Q: What is the target?

A: A Xanthomonadaceae protein containing a regulator of ribonuclease activity B domain. The binder is a nanobody, numbered sequentially along its chain.

Q: Here is the target: MNSLEDIRALFADLREQTDWNVDGPLTWGYYFTDTSRERLKPLADHLAANGYRFVELYATEDNKRYFLHMERIERLRPETLFNRNQQMEALAAEFGVETFDGIDVEGPPG

And the starting nanobody: QVQLVESGGGLVQPGRSLRLSCAASGYLISFHPMAWYRQAPGKQRELVASIYASGYIDYADSVKGRFTISRDNGKNTVYLQMNSLKPEDTAVYYCNVKRNKYWGQGTQVTVSS

Backbone model:
């Protein structure tokens, strides 16, 4: 889980290294991991029903672990992203999913 | 404009070591998965190692115990330490971020006596 300080550093780095409007809508990705594909599917369905787009659910090379990638185009600030990450951790726990792995970000698709 | 630049390849004798680097620009590696792939002539590109945001690491069976992936978020750089190199490790090594989305141009590793 990233601290608020880490998230503030992320926003600063985005302003420095991209030409994006960092205060506007961006494509935020959210990753979850578990050894059970079946525990991840209900979480994916729940998020899809709540405005997140399913990107991928894939296995590691040794087939012992799965990663779920969900995304959403939205405007976030460091504080609201920090809150969102805590909400994602709680949601993972609610669905019995082992770990909220983290986030990534890209500019809006169009 | 994500750019990935691999370096550190070369010609080495079997049993020796190399350290590959991948410098990223226009993309931050601290919060997303990053991977090394390799492609030998006439073969399909194959995963070598992946490192995930939480620090989970996934290695191909053929390199476990010999290769180590790591990252330095302050330098926006990911590394592949390759020990006990074998002729079978000869390939072009590619850096990848965002699972098959952004690729570097590759660096050649040749293991031959």
């Amino acid at each position: 889980m990233n601290s608020l300080e880490d998230i503030r550093a992320l926003f600063a780095d985005l302003r420095e290294q991209t030409d994006w409007n960092v205060d506007g809508p961006l494509t935020w990705g959210y990753y979850f991991t578990d050894t059970s594909r079946e525990r991840l599917k209900p979480l994916a369905d729940h998020l899809a029903a709540n405005g997140y787009r399913f990107v991928e659910l894939y296995a590691t090379e040794d087939n012992k672990r799965y990663f779920l990638h969900m995304e959403r185009i939205e405007r976030l600030r460091p504080e609201t992203l920090f809150n969102r990450n805590q909400q994602m951790e709680a949601l993972a726990a609610e669905f019995g999913v082992e770990t909220f792995d983290g986030i990534d970000v890209e500019g809006p698709p169009g | 404009q994500v750019q990935l630049v691999e370096s550190g390849g070369g010609l080495v004798q079997p049993g020796r070591s190399l350290r590959l680097s991948c410098a990223a620009s226009g993309y931050l590696i601290s919060f997303h998965p990053m991977a090394w792939y390799r492609q030998a002539p006439g073969k399909q590109r194959e995963l070598v190692a992946s490192i995930y945001a939480s620090g989970y690491i996934d290695y191909a069976d053929s390199v476990k115990g010999r290769f180590t992936i790591s990252r330095d978020n302050g330098k926006n750089t990911v590394y592949l330490q390759m020990n006990s190199l074998k002729p079978e490790d000869t390939a072009v090594y590619y850096c990848n971020v965002k699972r098959n989305k952004y690729w570097g141009q590759g660096t050649q590793v040749t293991v031959s006596s």

Where is the site?

A: It spans a helix carrying the target's Leu10 and Asp13, strands bearing Tyr58, Phe67 and the acidic stretch from Asp101 to Glu106, and a loop around Glu61. Every structure and outcome here is a computed prediction, with no laboratory measurement behind it.

Q: Where does K101E land relative to the starting design?

A: Below it, in predicted binding. Lys101 in CDR3 forms a salt bridge with the target's Glu106. Glutamate makes no lasting contact, plausibly because like charges repel, and the binder's Lys98 also lets go of Asp104.

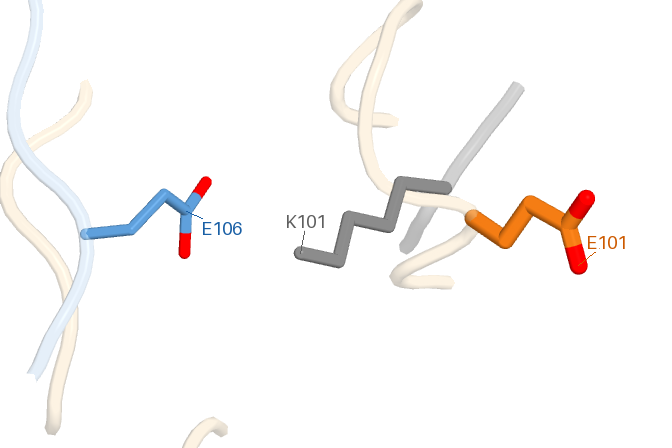
K101E near the target's Glu106, with the old side chain gray, the new one orange and target residues blue. Dashes in these pictures mark polar contacts in a single prediction; the discussion ignores those that don't recur across predictions.

Q: I can only afford improvements. Does Y27N/D58E/R99P qualify?

A: It doesn't; predicted binding goes down. The pose shifts, and Asn27 in CDR1 meets the target's Trp20. In CDR2, Glu58 loses aspartate's hydrogen bond to the target's Glu61 backbone, while proline in CDR3 gives up Arg99's salt bridge with Glu56. The blame cannot be divided.

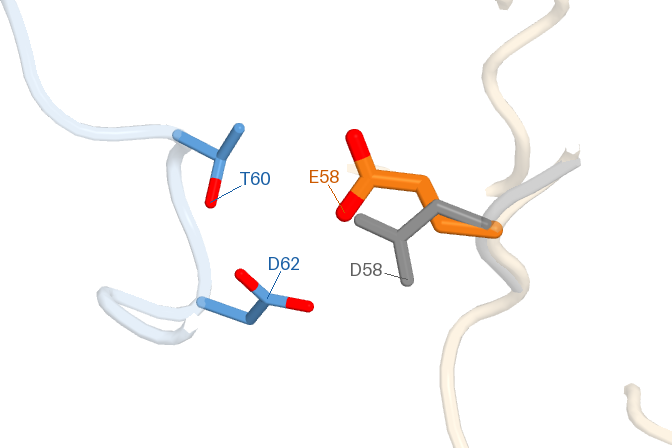
D58E near the target's Thr60 and Asp62, with the old binder laid onto the new pose.

Q: Suppose someone swaps in S30K. Is that an upgrade?

A: No, the prediction is more of a wash. Ser30 in CDR1 has no steady partner, and lysine adds a salt bridge to the target's Asp13. Exposed ion pairs often gain little, and the binder's Lys64 also ends up near the target's own Lys64.

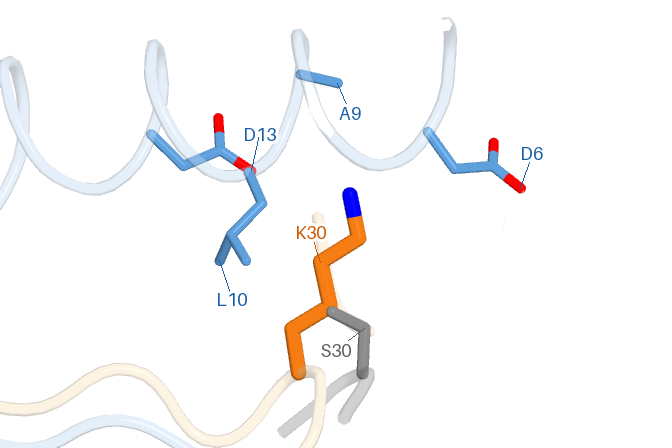
S30K beside the target's Asp6, Ala9, Leu10 and Asp13.

Q: Can Y27W/Y52I/K98Y out-bind the working design?

A: No, it is predicted to fall far short, with no reliable pose. The candidate removes the CDR2 ring resting on the target's Phe67 and the CDR3 charge pairing with Asp104 and Glu106. Either loss, or the bulkier Trp27, could matter.

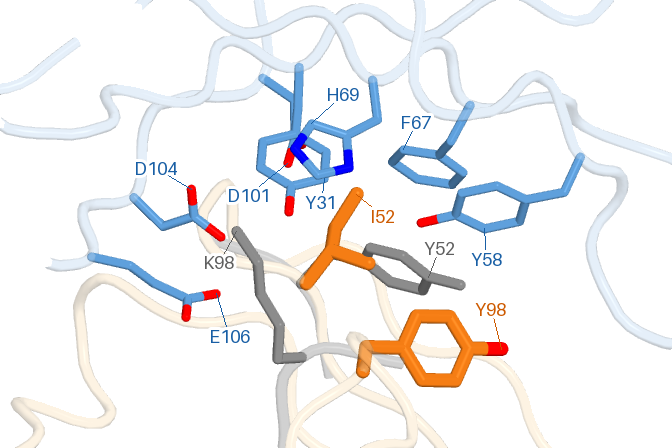
K98Y and Y52I laid onto the earlier pose, near target residues including Phe67, Asp104 and Glu106.

Q: Does K101N improve the fit?

A: No, predicted binding worsens. Asparagine loses the bridge to the target's Glu106, the pose shifts, and the binder's Lys98 slips off Asp104 and Glu106. Since a neutral residue also suffers, losing the positive charge seems costly in this pose even without repulsion.

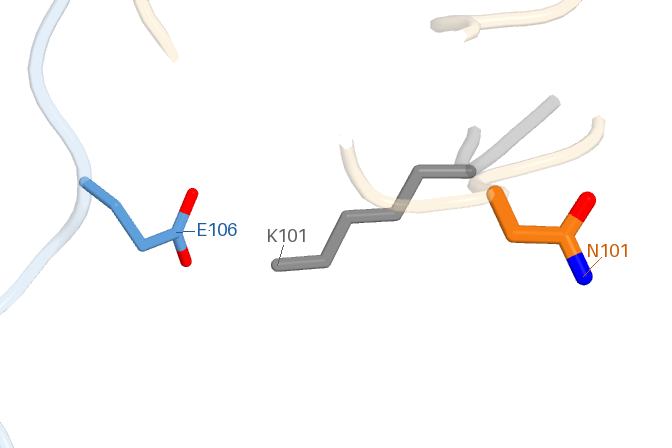
K101N near the target's Glu106.

Q: Where does Y27K/Y52F/R99T land?

A: Far below the working design, as modelled. No placement is trustworthy, so new contacts cannot be read. The binder gives up its Tyr27 ring, Tyr52's hydroxyl and Arg99's bridge to the target's Glu56 all at once.

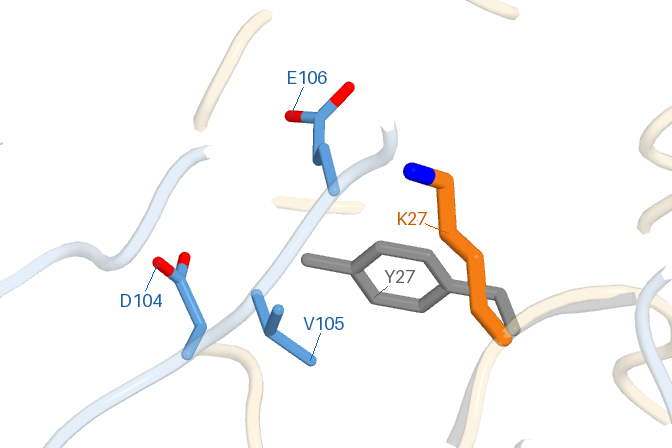
Y27K laid onto the earlier pose, near the target's Asp104, Val105 and Glu106.

Q: Does G26T/Y52V/Y102S make the cut?

A: It doesn't; predicted binding drops sharply and the pose is uncertain. Threonine may stiffen CDR1, valine replaces the ring against the target's Phe67, and serine replaces the CDR3 tyrosine that hydrogen-bonds to Glu106. Every candidate altering Tyr52 so far fares badly, though none alters it alone.

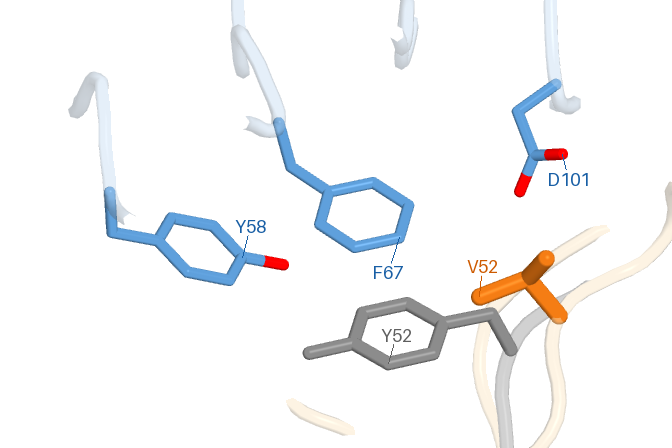
Y52V near the target's Tyr58, Phe67 and Asp101.

Q: Would Y27F by itself be an upgrade?

A: No, a large predicted downgrade, with no dependable pose. Only a hydroxyl goes, and Tyr27 merely grazes the target's Gln17, Asp104 and Val105, so the contacts don't explain it. It does suggest that position 27 could have contributed to the earlier combined losses.

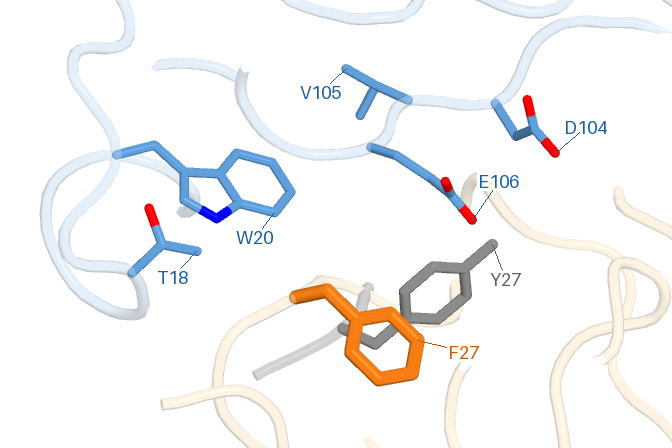
Y27F near the target's Thr18, Trp20 and Asp104 to Glu106.

Q: Can Y56D beat the working design?

A: No, it falls far short in the prediction and finds no convincing pose. Tyr56 in CDR2 lies against the target's Thr60, Arg65 and Phe67. Aspartate is probably too short to cover that patch, and it adds negative charge against an acidic target.

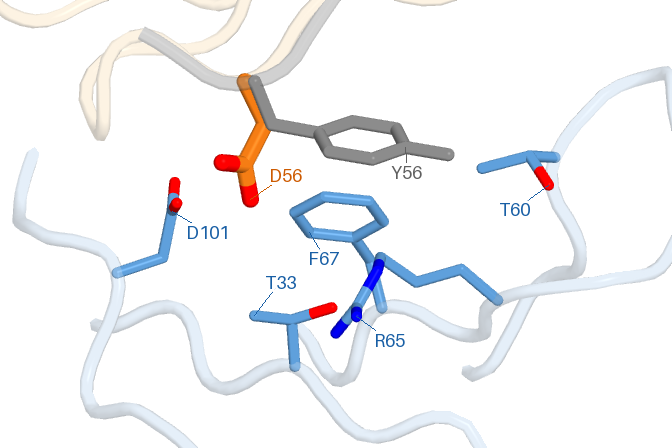
Y56D laid onto the earlier pose, near target residues including Thr60, Arg65 and Phe67.

Q: Does Y27M improve complementarity?

A: No, computed binding worsens. Methionine only brushes the target's Gln17 and Glu106, while the binder's Leu28 leaves Leu10 and its Phe31 leaves Asn2. Position 27 may influence how the rest of CDR1 sits.

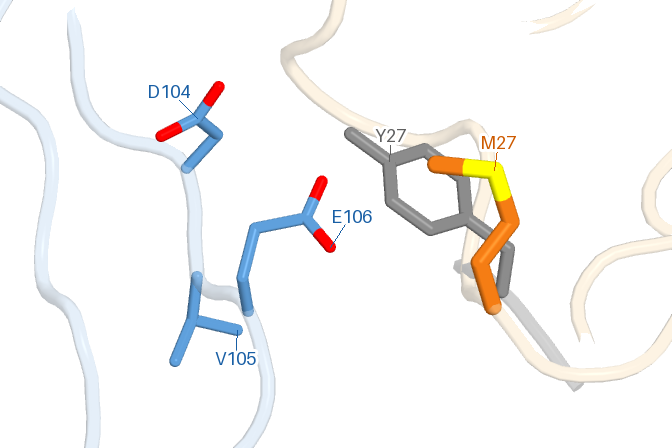
Y27M near the target's Asp104, Val105 and Glu106.

Q: Where does H32F land?

A: Above the working design in predicted binding, so it takes over. His32 in CDR1 rests only on the target's Asp104, whereas phenylalanine also reaches Ile103 and Val105, which likely suit a nonpolar ring. The pose shifts: the binder's Tyr52 now hydrogen-bonds to Tyr58 and its Phe31 reaches Ile7, although its Lys98 loses the bridge to Asp104.

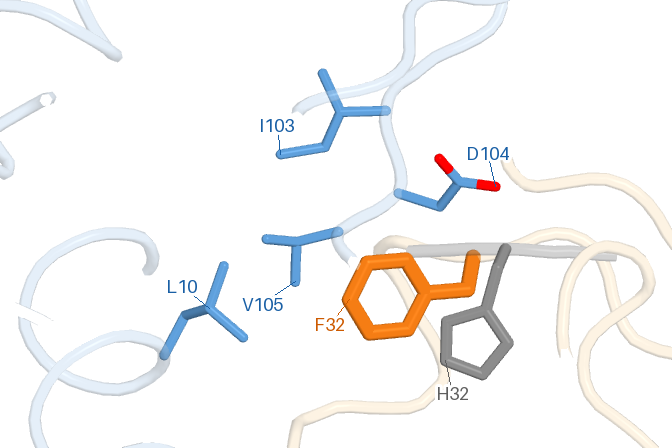
H32F among the target's Leu10, Ile103, Asp104 and Val105.

Q: On that new background, does F31L qualify as an improvement?

A: It doesn't; predicted binding is flat, so the swap is set aside. Leucine keeps the target's Asn2 and Leu10 but gives up Asp6, Ile7 and Ile103. A smaller hydrophobic side chain apparently suffices.

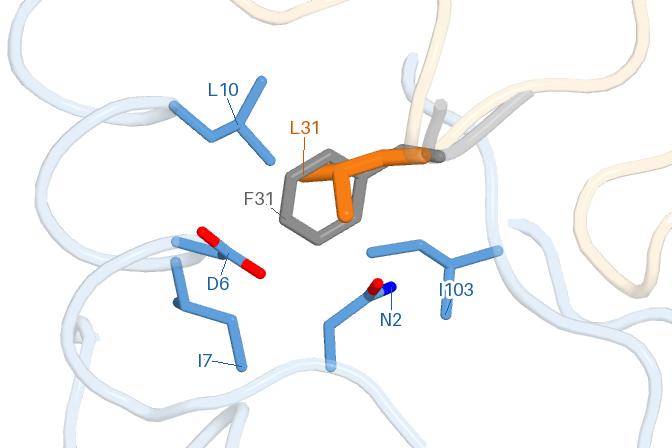
F31L beside the target's Asn2, Asp6, Ile7, Leu10 and Ile103.

Q: Suppose Y27P/S30K/F31L go in together. An upgrade?

A: Yes, a predicted upgrade, and all three are carried forward. Pro27 trades tyrosine's backbone hydrogen bond to the target's Asp13 for packing against Ala9 and Leu10, and the binder's Ser25 picks up Asp13. Lys30 forms a salt bridge with Asp6, while Leu31 lies against Asn2, Asp6 and Leu10. CDR1 seems to fit the helix better, but proline is never tried alone, so the credit is shared.

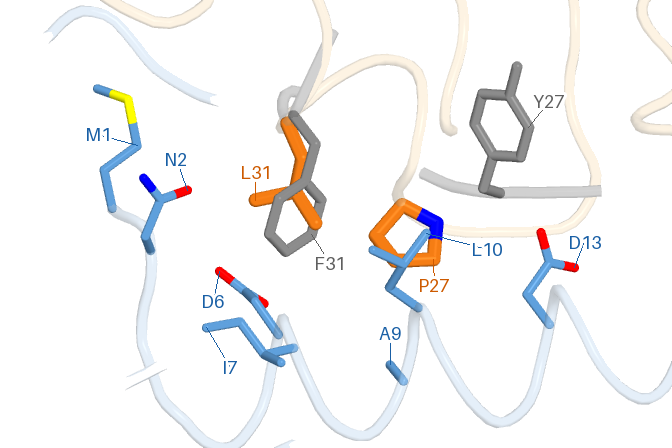
F31L and Y27P along the target's helix, including Asp6, Ala9, Leu10 and Asp13.

Q: Can Y102R out-bind that design?

A: Yes, the prediction says it can, and the swap stays. By now Tyr102 has no steady contact, and arginine makes none either. Extra positive charge may suit the acidic target from a distance, but no contact accounts for the gain.

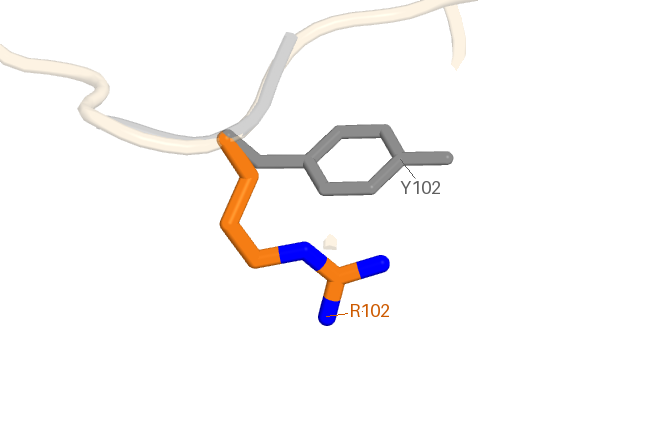
Y102R, with no target residue close enough to draw.

Q: Does M34I improve the interface?

A: Yes, predicted binding improves, and it joins the working design. Neither side chain at this CDR1 position holds onto the target. However, the binder's Leu31 gains a backbone-to-backbone hydrogen bond with Ile103, its Gln1 bonds to Glu106, and its Val2 meets Gln17. Isoleucine may support the loop from within.

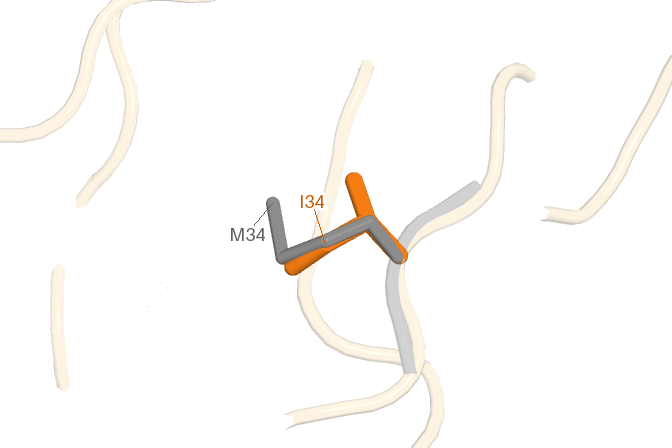
M34I, with no target residue near enough to show.

Q: Where does P33F/Y56Q/R99K land?

A: Far below the working design, as predicted. The pose shifts, with Phe33 meeting the target's Phe67 where proline met Tyr31. Gln56 abandons the patch that tyrosine covered. Lys99 pairs with Asp104 and Glu106 but loses arginine's reach to His69, Glu71 and Val105. No single swap can be blamed.

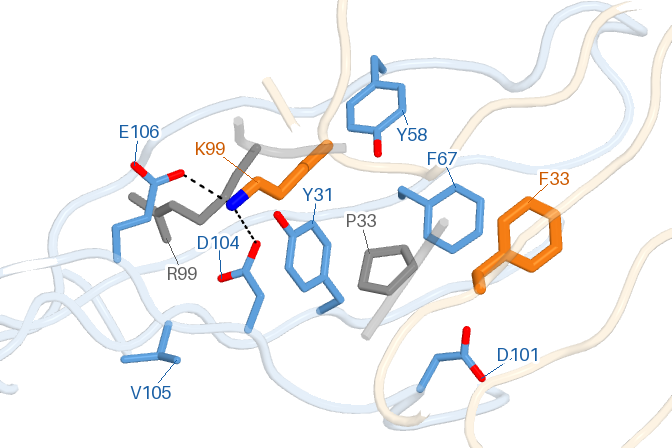
R99K and P33F near target residues including Tyr31, Phe67, Asp104 and Glu106.

Q: Which design comes out best overall?

A: The one carrying Y27P/S30K/F31L/H32F/M34I/Y102R, which is predicted to bind far better than the start, with a confidently modelled interface.

Its sequence is: QVQLVESGGGLVQPGRSLRLSCAASGPLIKLFPIAWYRQAPGKQRELVASIYASGYIDYADSVKGRFTISRDNGKNTVYLQMNSLKPEDTAVYYCNVKRNKRWGQGTQVTVSS

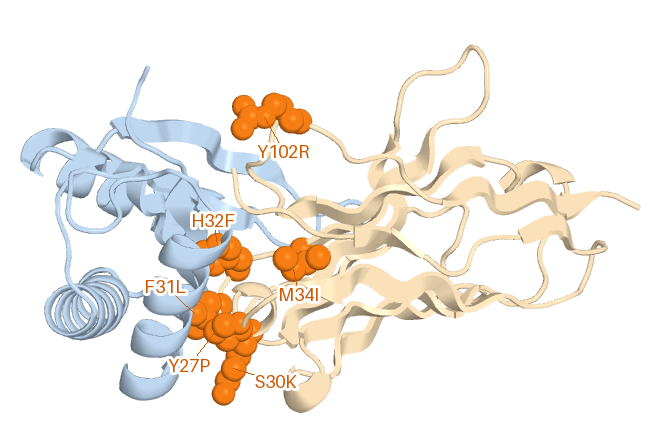
The whole final complex, with the target pale blue, the binder pale orange and side chains differing from the start as orange spheres.

Q: So what does this target want from a binder?

A: The predictions favor a largely nonpolar CDR1: phenylalanine at 32 against the target's Leu10 and Ile103 to Val105, leucine or phenylalanine at 31, and isoleucine at 34 behind them. Pro27 and Lys30 suit the helix as part of a combination with Leu31.

In CDR2, they favor keeping Tyr56 and probably Tyr52 around the target's Phe67, with Ser54 hydrogen-bonding to Asp101. In CDR3, they favor positive charge, with Arg99 bridging to Glu71 and Asp104, and Arg102 helping without direct contact.

They argue against short or polar replacements for Tyr56 and against removing Lys101's charge, at least in the starting pose. Position 27 calls for caution, since even a conservative swap there can undo the predicted binding.